A helical minibinder against an Anaerococcus Se/S carrier-like protein

We start with a 90-residue minibinder that rests its first and fourth helices against a putative Se/S carrier protein-like domain-containing protein from Anaerococcus.

Here is the target: MKLVAGFDTTNDALLMENFCKNKKINGELIPVPEEFGAGCGLAFRFDDENFEKIKKILNDENISYKILKILDI

And here is the starting design: SIIEYLTYQIFRILYVLVKAILNEHPPAGREAKKVFDKLLAIYDTVTPQELQEAVRKIREVLAKHGIRNRQVDRLLNEAEKLIRELEAAQ

The two are predicted to dock like this:
């Protein structure tokens, strides 16, 4: 199970990747899972299992994303 | 600049899709990676025509190996859209 972020734009996906590198949050860009529907073709998969910690960091830093789901990937 | 911005996005999309092809079908992925690596070597001077040619070559690699992947196709389509925007910006 992995936490995955989806985005409205390619730029938002790249901003997420850069943010995570700067904060030492493990993860990588992946092709968007089919579950996410409309939006850009990039998603970001978090490799840290502490989903609530990640969600809190994203909210505290106001990092833009369209959707956040837990997926079996 | 808008040119630098679009170029960067295109390369990031191509990187992700090459990695996805590598994971799905390593031989096809290695071929796609060769295309990407040659393109990356000319990053600073790359033209929209060279970017479109790289996309065409990657599509040929997928067809050669019988790969049908909607997520990869979507990324290829997005790259082509951004390349057209890059061309229009020049």

Binder helix 1 lies along the target helix bearing Thr10, Asn11 and Leu14, and reaches the strand from Glu28 to Pro31. Helix 4 covers the target's Pro31, Leu42 and the loop from Gly37 to Gly41. Nothing here was measured: both the structures and the effects on binding are computed. Each mutant is made from, and compared with, the best design so far, which we call the template.

1. We begin with L75F, in helix 4, where the leucine nestles against the target's Pro31, Gly41 and Leu42. The edit is predicted to impair binding severely. No reliable bound structure emerges, so we can only infer that the ring is too bulky for this spot.

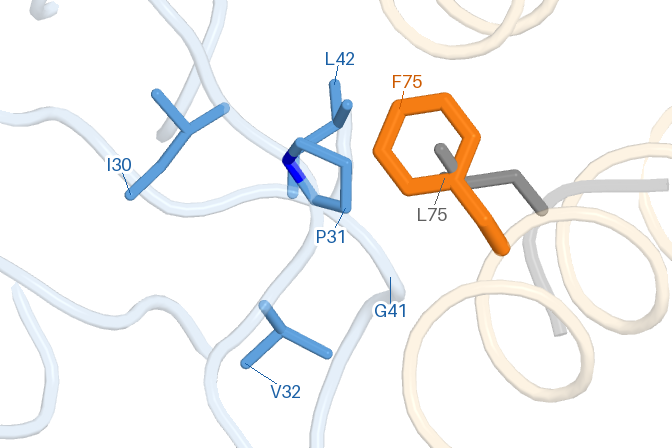
L75F beside target Pro31, Gly41 and Leu42, with the old side chain gray, the new one orange and target residues blue. Dashes in these pictures mark polar contacts in a single prediction; the text follows the consensus of the predictions, so the two can differ.

2. Q9Y replaces a helix 1 glutamine that leans on target Thr10 and Leu14. Predicted binding stays about the same. The tyrosine keeps those contacts and hydrogen-bonds to target Asn11, but binder Tyr5 leaves that residue and helix 4 loses some hydrogen bonding, so gains and losses may cancel.

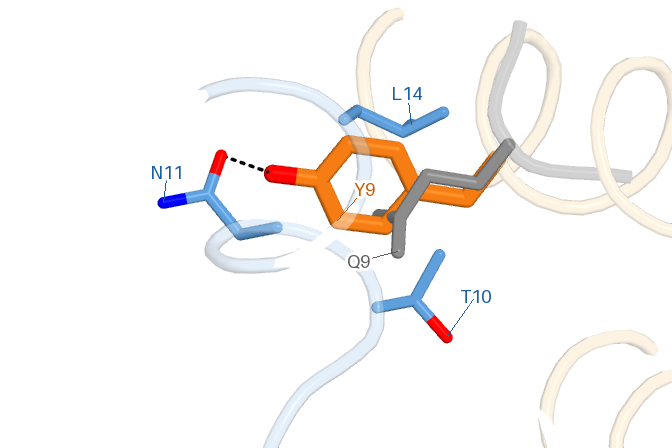
Q9Y with target Thr10, Asn11 and Leu14.

3. R70K changes a helix 4 arginine that only grazes target Glu34. The edit is predicted to be neutral. Lysine offers the same charge and the same glancing contact, which probably explains why.

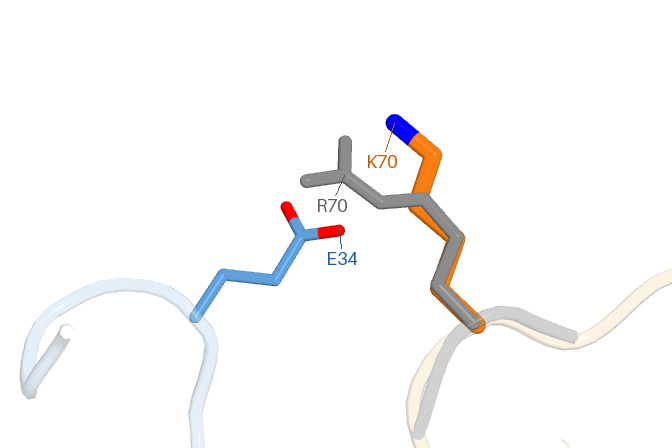
R70K near target Glu34.

4. With L75I we return to the leucine over target Pro31, Gly41 and Leu42. This is predicted to impair binding. Isoleucine misses Gly41, and binder Gln71 comes away from Pro31, although some contacts form elsewhere. The two side chains are equal in size, so the position of the branch seems to matter.

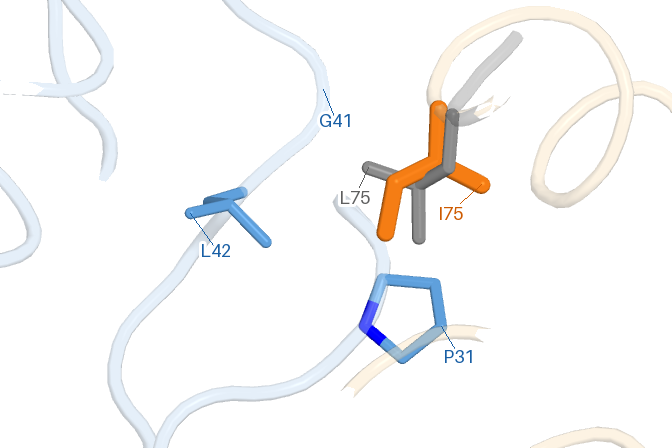
L75I against target Pro31, Gly41 and Leu42.

5. In helix 1, Arg12 rests on target Leu14 and forms a salt bridge with target Glu17. R12V leaves predicted binding essentially unchanged. Valine keeps the nonpolar contact without the charge pair, suggesting that the salt bridge is dispensable.

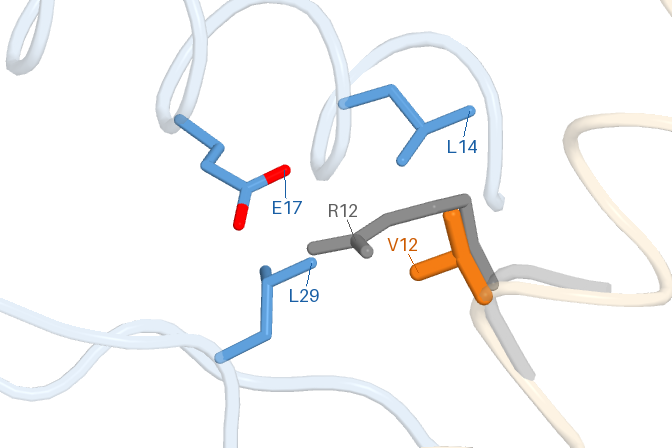
R12V with target Leu14, Glu17 and Leu29.

6. E78T shortens a helix 4 glutamate that touches target Cys40 and hydrogen-bonds to the backbone of Gly41. The prediction is impaired binding. Threonine still touches Cys40 and bonds to its backbone instead, while binder Gln71 and Arg74 lose some of their hydrogen bonding. Glutamate's reach or negative charge may better suit the loop's backbone amides.

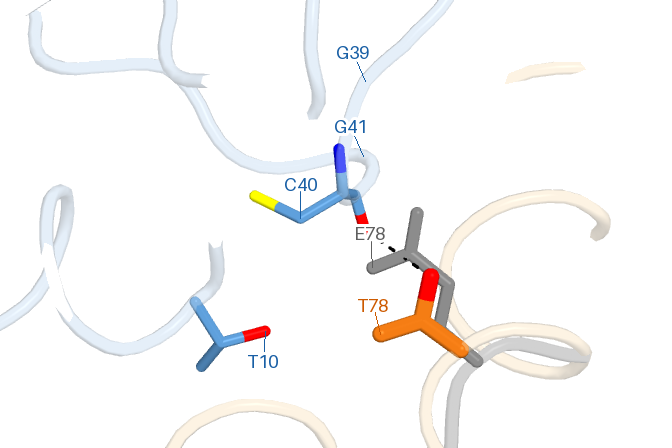
E78T with target Thr10, Gly39, Cys40 and Gly41.

7. One turn away, R74K alters an arginine that lies against target Val32 and Gly41 and hydrogen-bonds to the backbone of Gly37 and Gly39. Binding is predicted to hold steady. Lysine gives up the Gly37 bond and picks up contact with target Cys40, apparently an even trade.

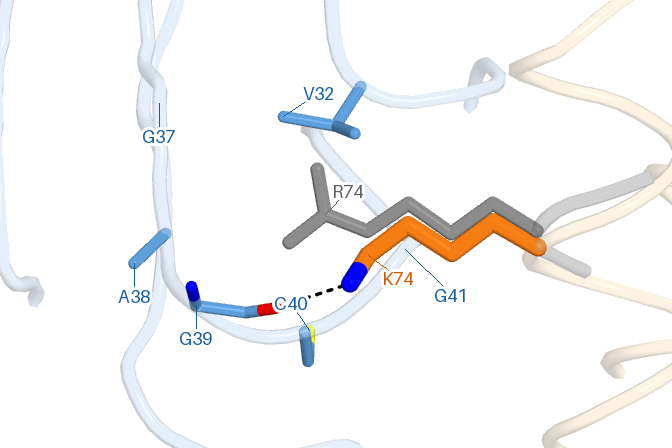
R74K beside target Val32 and the loop from Gly37 to Gly41.

8. E78K reverses the charge of the glutamate at target Cys40 and Gly41. This is predicted to impair binding greatly, and the mutant cannot be placed on the target with confidence. Lysine's side chain cannot accept a hydrogen bond from a backbone amide, which may be part of the cost.

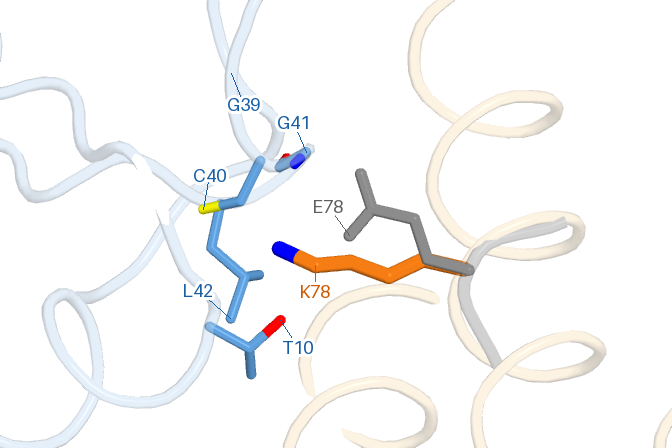
E78K laid onto the template's pose, near target Gly39, Cys40 and Gly41.

9. Now consider L75Y, at the leucine that meets target Pro31, Gly41 and Leu42. Binding is predicted to be badly impaired, with no dependable complex to inspect. As with phenylalanine, an aromatic ring probably overfills the space.

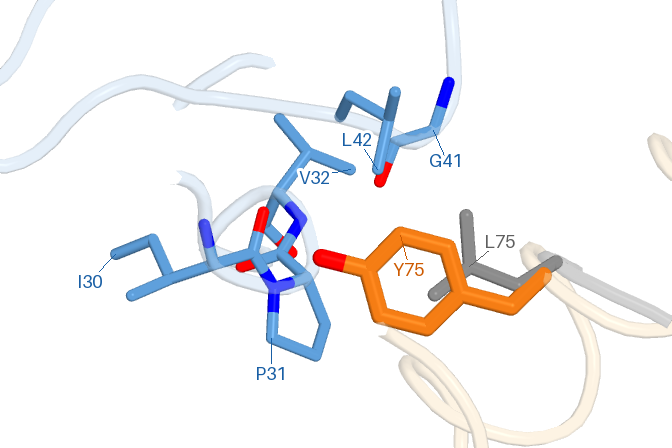
L75Y laid onto the template's pose, near target Pro31, Gly41 and Leu42.

10. V72F enlarges a helix 4 valine that makes no lasting contact with the target. The edit is predicted to improve binding, and this mutant becomes the template. Phenylalanine makes no lasting contact either, so the interface gives us no explanation. It may help the binder's own helices pack together, but that is conjecture.

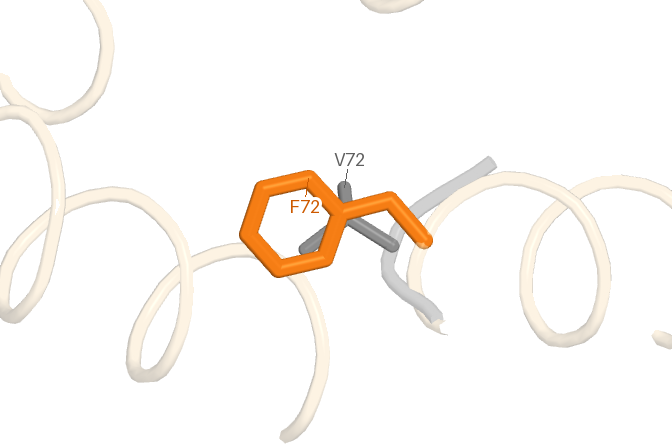
V72F, with no target residue close enough to draw.

11. R12Y replaces the arginine that touches target Leu14, pairs with Glu17 and, in this template, sits near the target's similarly charged Lys21. Here the edit is predicted to impair binding. Yet tyrosine touches target Leu14, Glu17 and Leu29 and hydrogen-bonds to Glu17, so the contacts do not explain the result. Valine did without the salt bridge, which points tentatively to the rigid ring.

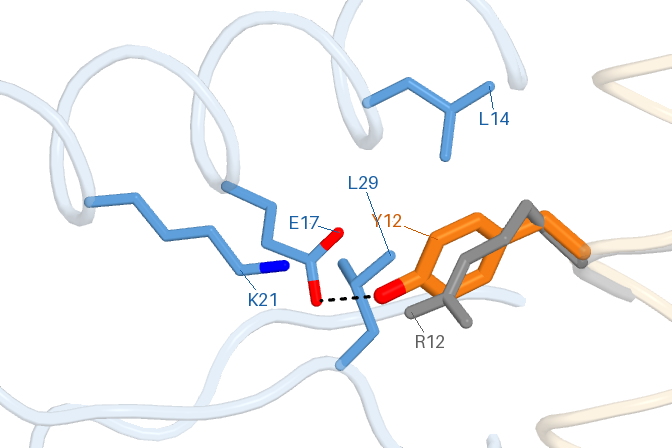
R12Y among target Leu14, Glu17, Lys21 and Leu29.

12. I13V trims a helix 1 isoleucine that presses on target Thr10. Binding is predicted to improve, so we carry this edit forward with V72F. Valine only brushes target Thr10 and Leu42. Perhaps the smaller side chain lets its neighbours settle more comfortably on the target.

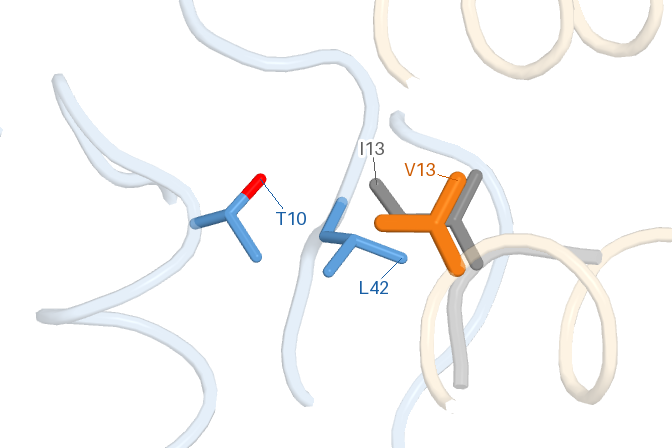
I13V near target Thr10 and Leu42.

13. R74M removes the charge from the arginine that rests on target Val32 and bonds to the backbone of Gly37 and Gly39. No real change in binding is predicted. Those bonds go, as does binder Gln71's bond to target Pro31, but methionine lies against target Val32, Ala38 and Gly41. Taken with lysine, this suggests that a long, flexible side chain is enough.

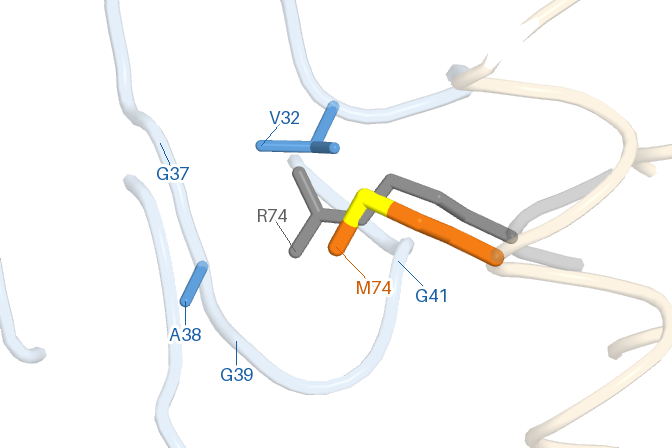
R74M beside target Val32, Gly37, Ala38, Gly39 and Gly41.

14. Gln71, in helix 4, touches target Pro31 and hydrogen-bonds to the backbone of Pro31 and Val32. Q71W is predicted to impair binding sharply. Tryptophan loses those bonds and lies on target Pro33 and Glu34 instead. A slim amide, able both to donate and to accept hydrogen bonds, seems much better matched to this exposed backbone.

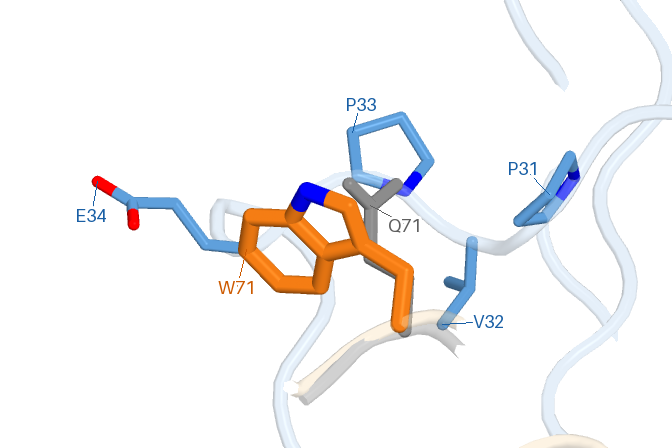
Q71W along target Pro31, Val32, Pro33 and Glu34.

15. L75G removes the side chain that covers target Pro31, Gly41 and Leu42. A large impairment of binding is predicted. Glycine scarcely reaches Gly41, and binder Gln71 shifts its packing from target Pro31 to Pro33, losing its bond to Val32. Leaving this nonpolar patch bare appears costly, just as crowding it does.

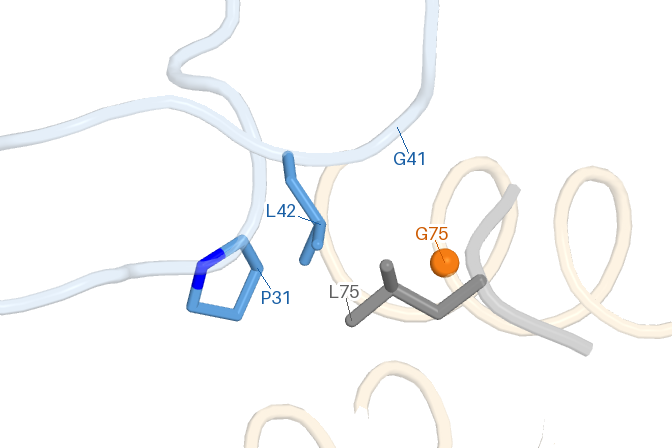
L75G with target Pro31, Gly41 and Leu42.

16. R12K revisits the arginine at target Leu14 and Glu17. In predicted binding, the mutant is about level with the template. Lysine preserves both the packing and the salt bridge, and seems an adequate stand-in, although binder Gln71 loses its bond to target Pro31.

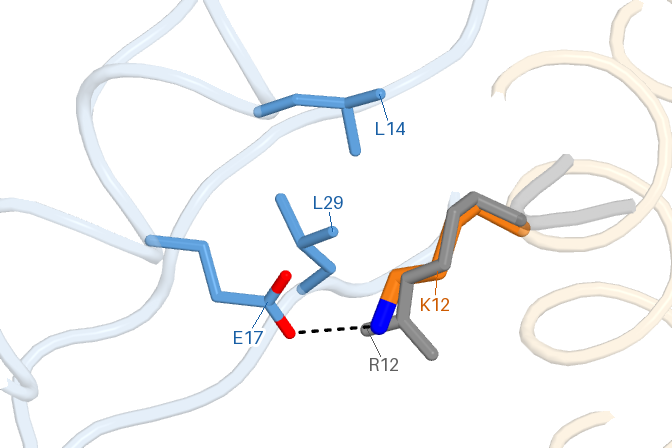
R12K with target Leu14, Glu17 and Leu29.

17. Farther along helix 4, L82F replaces a leucine that sits against target Thr10 in this template. The swap is predicted to impair binding. Phenylalanine still meets Thr10 and helix 4 gains contact with target Gly41, but binder Gln9 loses its bond to the backbone of target Asn11. The larger ring may nudge helix 1 out of place.

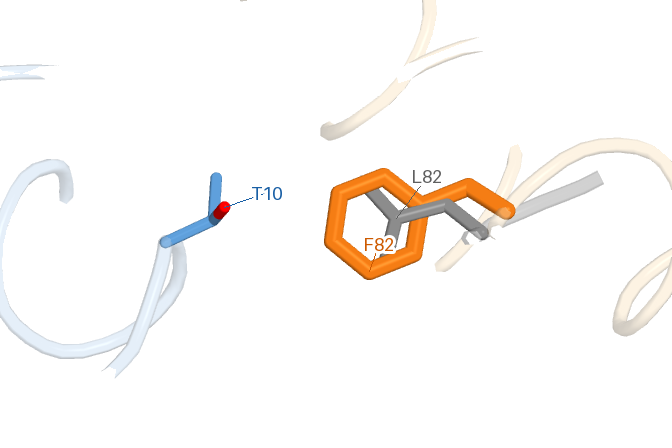
L82F beside target Thr10.

18. Y8F takes the hydroxyl off a helix 1 tyrosine lying on target Leu14. Binding is predicted to be much as before. Binder Arg74 loses its bond to target Gly39, but the ring stays on Leu14, so the hydroxyl probably contributes little.

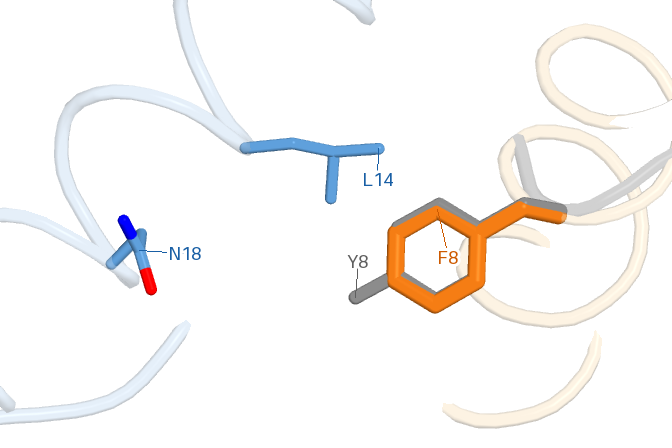
Y8F near target Leu14 and Asn18.

19. I42K puts a charge in helix 2, in place of an isoleucine with no persistent target contact. It is predicted neither to improve nor to impair binding appreciably. Binder Arg74 again loses its bond to target Gly39, but the lysine stays outside the interface, which likely accounts for the tolerance.

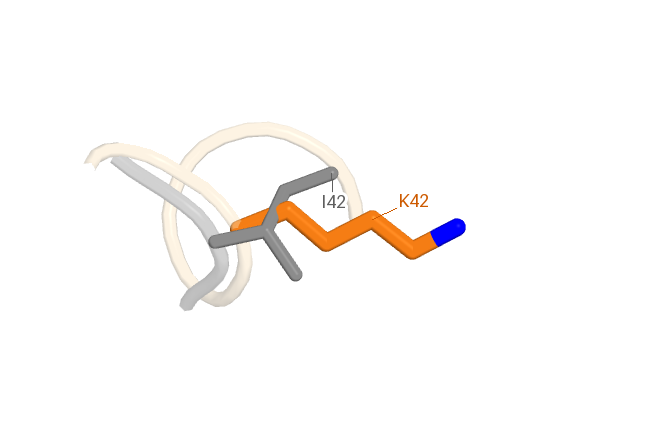
I42K, with no target residue within drawing range.

The best design in this series therefore carries V72F and I13V, and is predicted to bind far better than the starting design, with a confidently modelled interface.

Here is its sequence: SIIEYLTYQIFRVLYVLVKAILNEHPPAGREAKKVFDKLLAIYDTVTPQELQEAVRKIREVLAKHGIRNRQFDRLLNEAEKLIRELEAAQ

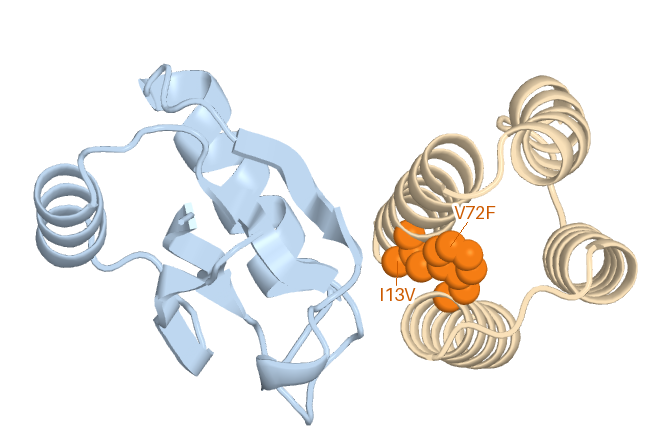
The whole final complex, with the target pale blue, the binder pale orange and the binder's changed side chains, Val13 and Phe72, as orange spheres.

So what does this target want from a binder? The predictions put the clearest demands on helix 4. They favor leucine at 75 to fit over target Pro31, Gly41 and Leu42, glutamine at 71 to bond with the target backbone at Pro31 and Val32, and glutamate at 78 beside target Cys40 and Thr10. They also prefer valine to isoleucine at binder position 13, and phenylalanine to valine at 72, just off the interface.

Other binder positions look more forgiving: 74 accepts long, flexible side chains with or without charge, 12 accepts arginine, lysine or valine against target Leu14, and 8, 9 and 70 each tolerate the substitution tried. Binder Val16 and Ala20 cover the strand around target Pro31, and binder Lys19 pairs with target Glu28, but their importance is untested. On the binder, the predictions argue against aromatic rings at 12, 71, 75 and 82, against isoleucine or glycine at 75, and against threonine or, especially, lysine at 78.